# A nanobody against a Rhodospirillales protein phosphatase

The target is a serine/threonine protein phosphatase from Rhodospirillales, possibly one domain of the full protein.

Target sequence: MATAHSEVFGRLEWARRVWCLGAIHADLARLTGVHDALAARLRPGDRLVYLGNMIGHGPAAVDTIDELLAFRRHFLALPGMEPWDIVHLRGAQEEMWTKLAQLQFAPNPREVLAWMIGQGVGATIRSYGIDPDSGFGHCRDGVLAITRWTARLMQAVHDRPGHDEILSGLRRYATTGPAGLLFVNAGLDTGRPLSEQRDTFWWGSGTGFPAEGPAYGDFRLIVRGFDRAGGGPRLGPHRATVDGGCGFGGKLVAACFEPDGTVADWLEI

Starting nanobody: QVQLVESGGGLVQVGGSLRLSCVVSGSNFVGYIVGWYRQAPGKRREMVADINPFDDTDYAGSVKGRFTISRDNAKKTSYLQMNNVKPEDTGVYYCRLYFEGDYWGQGTQVTVSS

Modelled complex:
């Protein structure tokens, strides 16, 4: 019990099956549809992992977080479910959100802000009731002005029940154990041990994530939730991509894996 | 269109220092992760260091504490400062830009001699 709440990673030991959702990108309607389908399909011993990029690009980030919190309450009310059986992974969108709150420390705040807005963060800012373009004026006015702007943004998050808690509880990855499944946002650097990956999970590495790629260590299957290239869902012998392009005109994918890597169920909504 | 040109390689004595540069043209630069990689004869290319748009850095265990990566967005340039070099640091060093694209330089040779 003590280890699941503080760590870099989600512990899914003794899972019968693991449900995971690919990138949502603030598509509330598709998320609600998947949650309705999951409510009918969850069984004792199931785990649930959101593979990051829950916010960004889409217009409904605040409502999406509220829906995640509501479904978490539903999940935990099911018989036999514990707080560590449901995991939210950090993706690039959530990492950029964290960095946005610290924009005053960025090396080139105006350029960094413009880049983040173009990467989907602008929609998240707007969903909290703030004009993303207003940040540029604060960037011109200096560090104190930037700090006032980021403080307003942080206050908007604080004003929403549960938002700080879910965003502070994000894990870098989740796993069923050494000979099992590994769940990540976008990928990892196969040339490094798991303990040395740091932020490659959401930024990626030079090796890509080819479906026919070799095993990573003893893991049976690595499952990612976001494919930056938009190639659609794919299953290979050691790699799975459960991203249908949600937020970019595609469907939201939810997949259920047994610990041996077998696909037990698959939803695209 | 996007071009990466490494420079600063050469011969360096064990325990010495060398600074590599990677100059980028044809891109925005600021939104990319810049990586330095190396390849020794008969070995596969390996990551040495990278730096993201927020100046967060990461290093291979073999170079941590000895090498420092940095970037200068105004000059569209990344630097790899190599201190206290060892014979195993010998190889061709490549600059890489990645995130929404994937671009490599042609490499610069570093040779560490005793």
């Amino acid at each position: 019990m003590a280890t699941a709440h503080s760590e870099v990673f989600g512990r899914l030991e003794w899972a019968r099956r693991v449900w995971c959702l690919g990138a949502i990108h603030a598509d509330l309607a598709r998320l609600t549809g998947v949650h309705d389908a999951l409510a009918a399909r969850l069984r004792p011993g199931d785990r649930l992992v959101y593979l990051g990029n829950m916010i960004g690009h889409g217009p409904a980030a605040v409502d999406t977080i509220d829906e995640l919190l509501a479904f978490r309450r539903h999940f935990l009310a099911l018989p036999g479910m514990e707080p560590w059986d449901i995991v939210h992974l950090r993706g690039a969108q959530e990492e950029m959100w964290t960095k946005l709150a610290q924009l005053q420390f960025a090396p080139n705040p105006r350029e960094v802000l413009a880049w983040m807005i173009g990467q989907g963060v602008g929609a998240t800012i707007r969903s909290y009731g703030i004009d993303p373009d207003s940040g540029f004026g604060h960037c011109r006015d200096g560090v104190l002005a930037i700090t006032r702007w980021t403080a307003r943004l942080m206050q908007a998050v604080h004003d929403r029940p549960g938002h700080d808690e879910i965003l502070s509880g994000l894990r870098r990855y989740a796993t069923t154990g050494p000979a099992g499944l590994l769940f990540v946002n976008a990928g990892l650097d196969t040339g490094r041990p798991l303990s040395e990956q740091r932020d490659t999970f959401w930024w990626g590495s030079g090796t890509g994530f080819p479906a026919e790629g070799p095993a990573y260590g003893d893991f049976r299957l690595i499952v990612r939730g976001f494919d930056r290239a938009g190639g659609g869902p794919r299953l290979g012998p050691h790699r799975a991509t459960v991203d249908g392009g949600c937020g970019f005109g595609g469907k939201l994918v939810a997949a259920c894996f047994e610990p041996d890597g077998t696909v037990a169920d698959w939803l695209e909504i | 269109q996007v071009q990466l040109v490494e420079s600063g390689g050469g011969l360096v004595q064990v325990g010495g220092s060398l600074r590599l540069s990677c100059v980028v043209s044809g891109s925005n630069f600021v939104g990319y992760i810049v990586g330095w990689y190396r390849q020794a004869p008969g070995k596969r290319r390996e990551m040495v260091a990278d730096i993201n748009p927020f100046d967060d850095t990461d290093y291979a265990g073999s170079v941590k504490g000895r090498f420092t990566i940095s970037r200068d967005n105004a000059k569209k340039t990344s630097y790899l400062q190599m201190n206290n070099v060892k014979p195993e640091d010998t190889g061709v060093y490549y600059c890489r830009l990645y995130f929404e694209g994937d671009y490599w330089g042609q490499g610069t040779q570093v040779t560490v001699s005793s």

The target site combines helices and loops, with a nonpolar patch (Val112, Trp115, Met116, Trp203) and several basic residues (Lys99, Arg192, Arg198, Arg228). The 114-residue binder initially meets it mainly through two complementarity-determining loops, CDR2 and CDR3. Numbering runs sequentially along each chain and follows no antibody scheme. All structures and changes in binding are computed, not measured.

## 1. Phe99Tyr

Following Phe99Tyr in CDR3, the nanobody is predicted to bind more tightly than the starting design. Either ring rests against target Trp115, Trp203 and Arg228, but tyrosine adds side-chain and backbone hydrogen bonding with Arg228. The gain probably comes from adding polar contacts without sacrificing aromatic packing. This variant becomes the current lead.

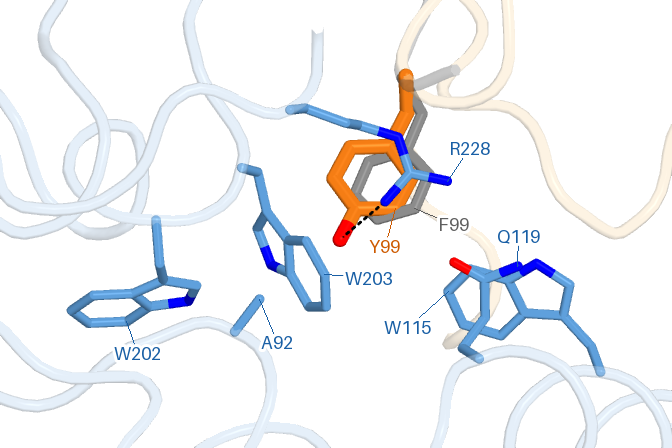
Phe99Tyr, with the old side chain gray, the new one orange, and target residues including Trp115, Trp203 and Arg228 blue. Dashes in these pictures mark polar contacts in a single prediction; some don't hold up in repeat predictions, and the text doesn't count them.

## 2. Tyr32Met, Pro53Glu and Glu100Thr

After Tyr32Met, Pro53Glu and Glu100Thr, the binder shows a predicted gain in affinity over the current lead. In CDR1, Met32 reaches target Trp115, where tyrosine had no steady contact. In CDR2, Glu53 exchanges proline's contact with Trp115 for packing against target Lys99 and Val112 and a salt bridge to that lysine. In CDR3, Thr100 gives up a hydrogen bond to Trp115, keeps one to target Gln119 and adds a backbone hydrogen bond with Arg228.

The binder also shifts, moving its Phe54 from target Val112 and Trp115 toward Gln102. No single change can be credited, and all three are carried forward.

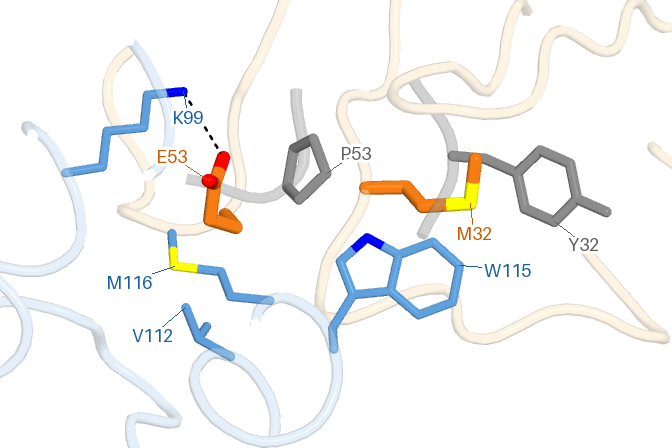
Pro53Glu and Tyr32Met beside target Lys99, Val112, Trp115 and Met116.

## 3. Glu53Tyr

With Glu53Tyr, predicted binding goes down. Tyrosine lies across the target's nonpolar patch but forfeits the salt bridge to Lys99. The binder moves, and although its Asp56 takes up that lysine, its Asn28, Val30 and Met32 lose contacts. The new packing apparently fails to repay these losses, and the lead keeps Glu53.

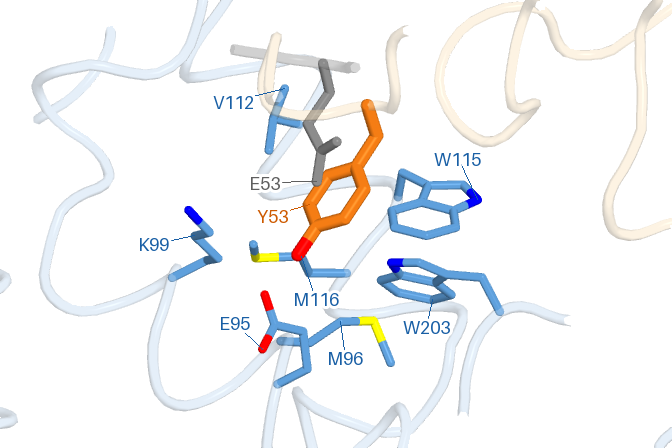
Glu53Tyr among target Lys99, Val112, Trp115, Met116 and Trp203.

## 4. Tyr99Leu

Predicted affinity after Tyr99Leu is greatly reduced. In the current lead, Tyr99 sits against target Met96, Trp115 and Trp203 and has a backbone hydrogen bond with Arg228. The leucine variant cannot be placed reliably, so its contacts are unknown. A broad, flat ring plausibly suits the tryptophans better than a smaller aliphatic group. Tyr99 stays.

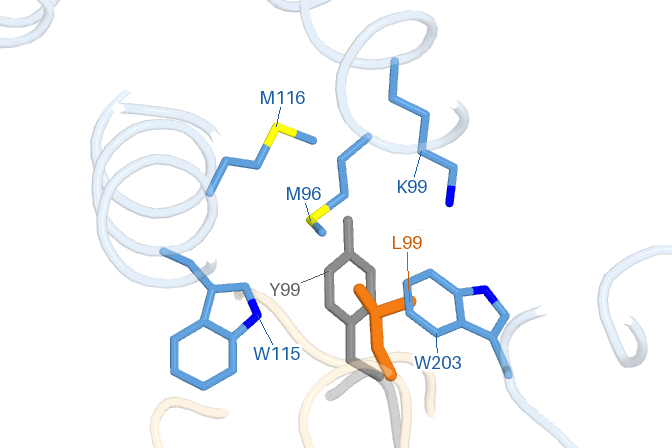
Tyr99Leu laid onto the earlier design's pose, with target Met96, Trp115 and Trp203.

## 5. Tyr99Ile

Tyr99Ile renders the modelled binder far less sticky toward the target and is set aside. Again, no dependable bound arrangement emerges. Isoleucine branches closer to the backbone than leucine yet fares similarly, suggesting that hydrophobicity alone cannot replace the ring beside the target's tryptophans.

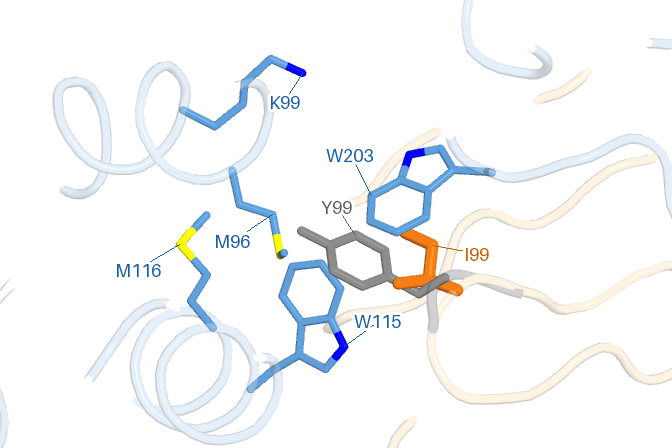
Tyr99Ile near target Met96, Trp115 and Trp203.

## 6. Glu53Leu

Following Glu53Leu, the nanobody is expected to bind much less tightly. Leucine touches target Val112 and Trp115 but has no charge to pair with Lys99. As with tyrosine here, the binder shifts and sheds contacts made by its Asn28, Val30 and Met32. Glutamate, which is retained, may therefore help set an orientation that lets CDR1 engage.

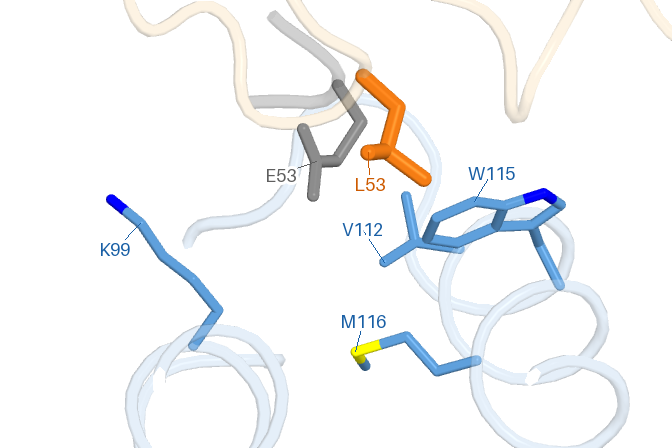
Glu53Leu with target Lys99, Val112, Trp115 and Met116.

## 7. Phe54Leu

After Phe54Leu, the binder shows a large loss in computed affinity. In the current lead, this CDR2 ring nestles against target Lys99, Gln102, Leu103, Phe105 and Ala106, where a helix gives way to a loop. Leucine may be too small to cover that surface, although the variant's placement is too uncertain to tell. Phe54 remains.

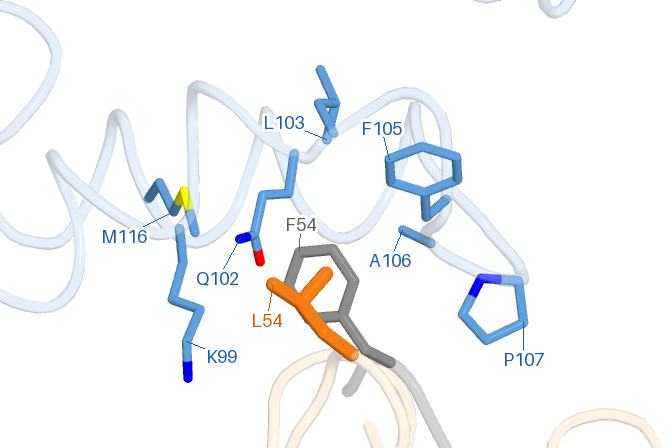
Phe54Leu beside target Lys99, Gln102, Leu103, Phe105 and Ala106.

## 8. Phe54Leu, Arg96Met and Tyr99Leu

With Phe54Leu, Arg96Met and Tyr99Leu together, predicted binding falls steeply. Besides removing both rings, the variant replaces a CDR3 arginine that hydrogen-bonds to the backbone of target Gly204 and touches Ser205. It yields no trustworthy complex. Each leucine change is very costly alone, so the effect of Arg96Met cannot be separated. None is kept.

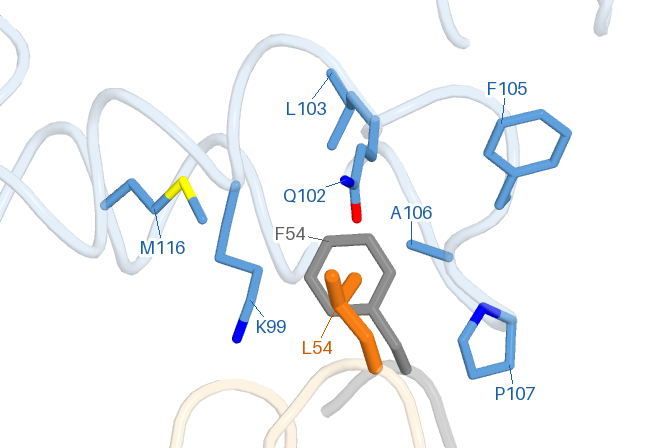
The Phe54Leu change in this variant, near target Gln102, Leu103, Phe105 and Ala106.

## 9. Asp55Glu and Asp58His

Computed affinity after Asp55Glu and Asp58His, both in CDR2, is improved. Glu55 leans on target Pro107 as aspartate did. His58 stays against target Arg198, with a hydrogen bond replacing the salt bridge. These contacts do not readily explain the gain, and neither change is tested alone. Both enter the current lead.

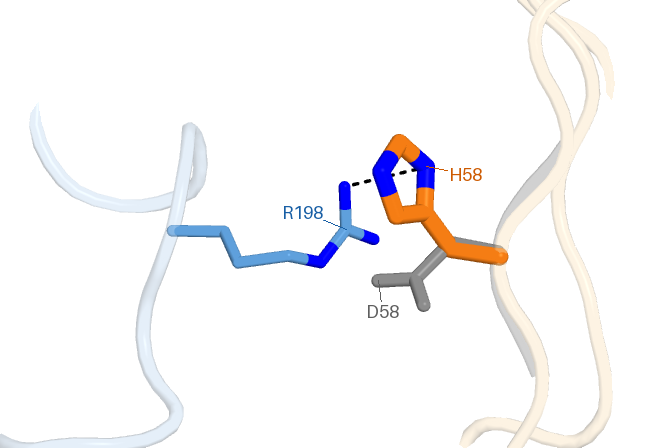
Asp58His next to target Arg198.

## 10. Glu53Tyr

Made in the updated lead, Glu53Tyr leaves the binder with a far weaker predicted hold. Tyrosine again trades the salt bridge to target Lys99 for the nonpolar patch, and the binder moves at the expense of CDR1 contacts. The recurrence supports a role for the charge pair in positioning the binder. Glu53 is kept.

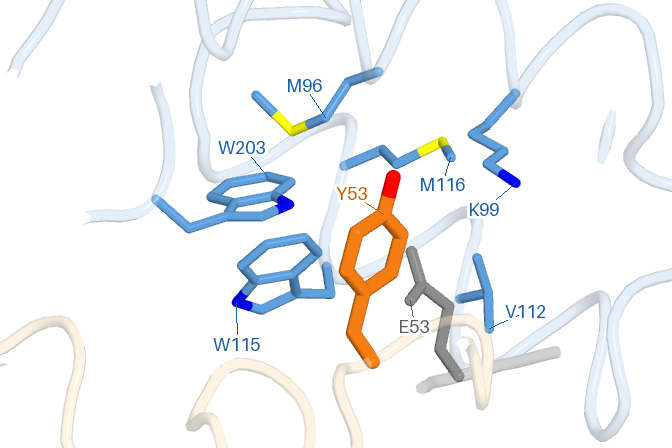
Glu53Tyr with target Lys99, Val112, Trp115, Met116 and Trp203.

## 11. Phe54Leu

Following Phe54Leu in the updated lead, the nanobody is predicted to bind much less tightly. This time the contacts can be read: leucine still touches target Lys99, Gln102 and Ala106 but misses Leu103 and Phe105. Elsewhere, binder Arg96 leaves target Ser205, and binder Trp104 loses its hydrogen bond to target Gly206. The ring's greater reach seems to matter, and the lead retains it.

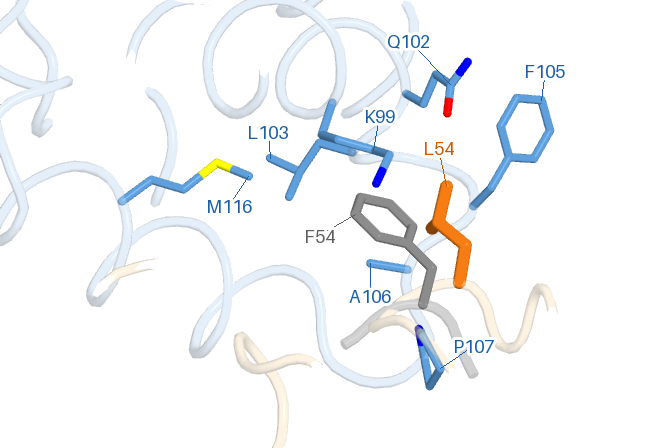
Phe54Leu among target Lys99, Gln102, Leu103, Phe105 and Ala106.

## 12. Tyr99His and Asp102Ser

After Tyr99His and Asp102Ser in CDR3, the binder shows a loss in predicted affinity. Histidine remains against target Trp115 and Trp203 but lacks the Met96 contact and the backbone hydrogen bond with Arg228. Ser102 only grazes target Gly206, whereas aspartate formed a salt bridge with Arg228. The smaller ring, the missing charge or both could be responsible. Neither change is adopted.

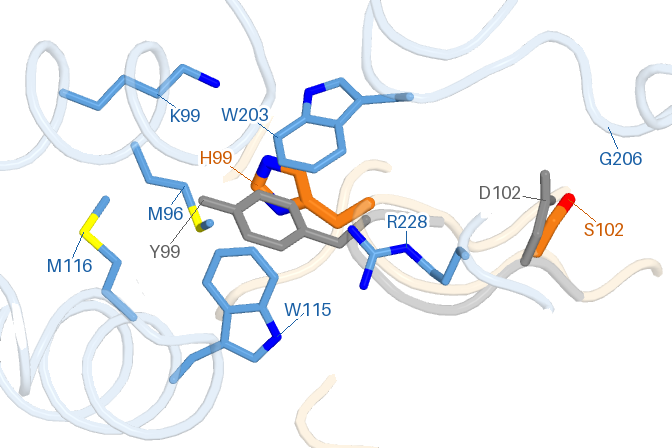
Tyr99His and Asp102Ser with target Met96, Trp115, Trp203, Gly206 and Arg228.

## 13. Thr100Ile and Asp102Asn

With Thr100Ile and Asp102Asn, modelled binding goes down. Isoleucine touches target Gln119 and Arg228 without threonine's hydrogen bonds to them. Asparagine bonds to the backbone of target Gly206 but gives up the Arg228 salt bridge. This polar edge appears to prefer a hydroxyl and a carboxylate, though their separate contributions are unresolved. The current lead stands.

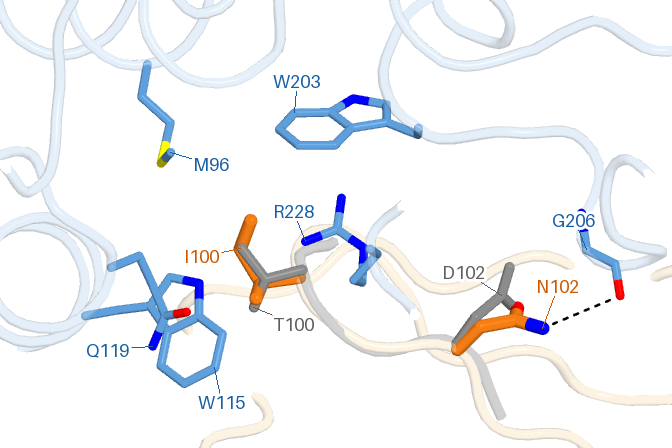
Thr100Ile and Asp102Asn near target Gln119, Gly206 and Arg228.

## 14. Val30Asn

Expected affinity after Val30Asn is sharply reduced. This CDR1 valine rests against target Asn108 and Glu111. The variant has no reliable docked structure, so contacts cannot explain the loss. Valine may provide a close fit or support the loop's shape, even beside polar neighbors, and it is retained.

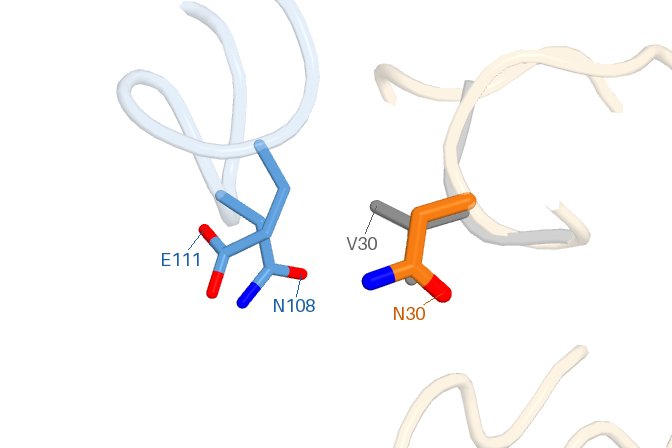
Val30Asn laid onto the earlier design's pose, beside target Asn108 and Glu111.

## 15. Tyr98Lys and Gly101Asn

Tyr98Lys and Gly101Asn in CDR3 render the modelled binder far less sticky. Lysine preserves tyrosine's contact with target Trp203 and forms a salt bridge with Asp199, but also approaches the like charge of target Arg198. Asn101, like glycine, merely brushes target Arg228, while binder Arg44, Arg96 and Tyr99 lose contacts. Repulsion, loss of the ring or loss of glycine's flexibility may outweigh the new salt bridge. Both changes are discarded.

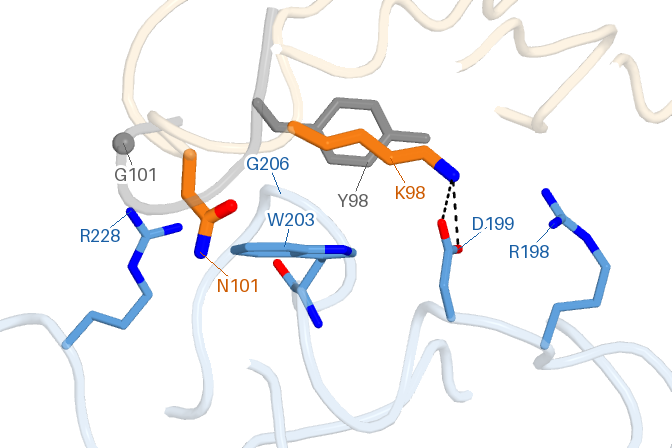
Tyr98Lys and Gly101Asn with target Arg198, Asp199, Trp203 and Arg228.

## The resulting design

The best design overall is variant 9, which carries Tyr32Met, Pro53Glu, Asp55Glu, Asp58His, Phe99Tyr and Glu100Thr. It is predicted to bind far better than the starting nanobody, with a confidently modelled interface.

Final sequence: QVQLVESGGGLVQVGGSLRLSCVVSGSNFVGMIVGWYRQAPGKRREMVADINEFEDTHYAGSVKGRFTISRDNAKKTSYLQMNNVKPEDTGVYYCRLYYTGDYWGQGTQVTVSS

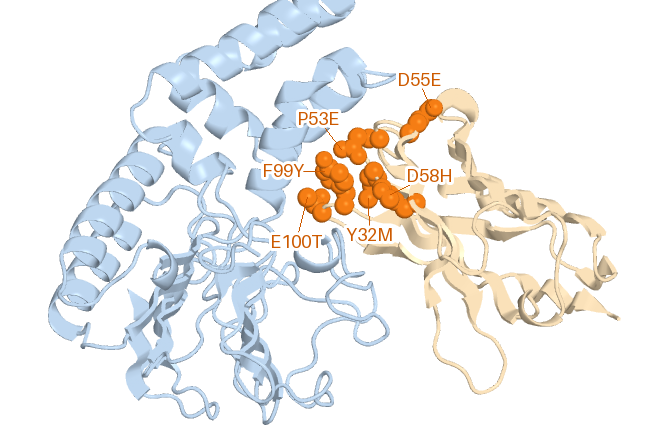
The whole final complex, with the target pale blue, the binder pale orange and side chains that differ from the start as orange spheres.

## What this target asks of a binder

The predictions favor large aromatic side chains at binder positions 54 and 99: phenylalanine reaching target Leu103 and Phe105, and tyrosine against target Met96, Trp115 and Trp203. They also favor glutamate at binder position 53, paired with target Lys99, and valine over asparagine at position 30.

Support for other binder residues comes only from combined changes. These include Met32 and Tyr98 against the target's tryptophans, Glu55 and His58 in CDR2, and Thr100 and Asp102 as polar partners for target Gln119 and Arg228.

The changes to avoid, by these predictions, are aliphatic replacements for the binder's rings at 54 and 99, hydrophobic residues at 53 and, less certainly, loss of the acid at 102 or a positive charge at 98 beside target Arg198.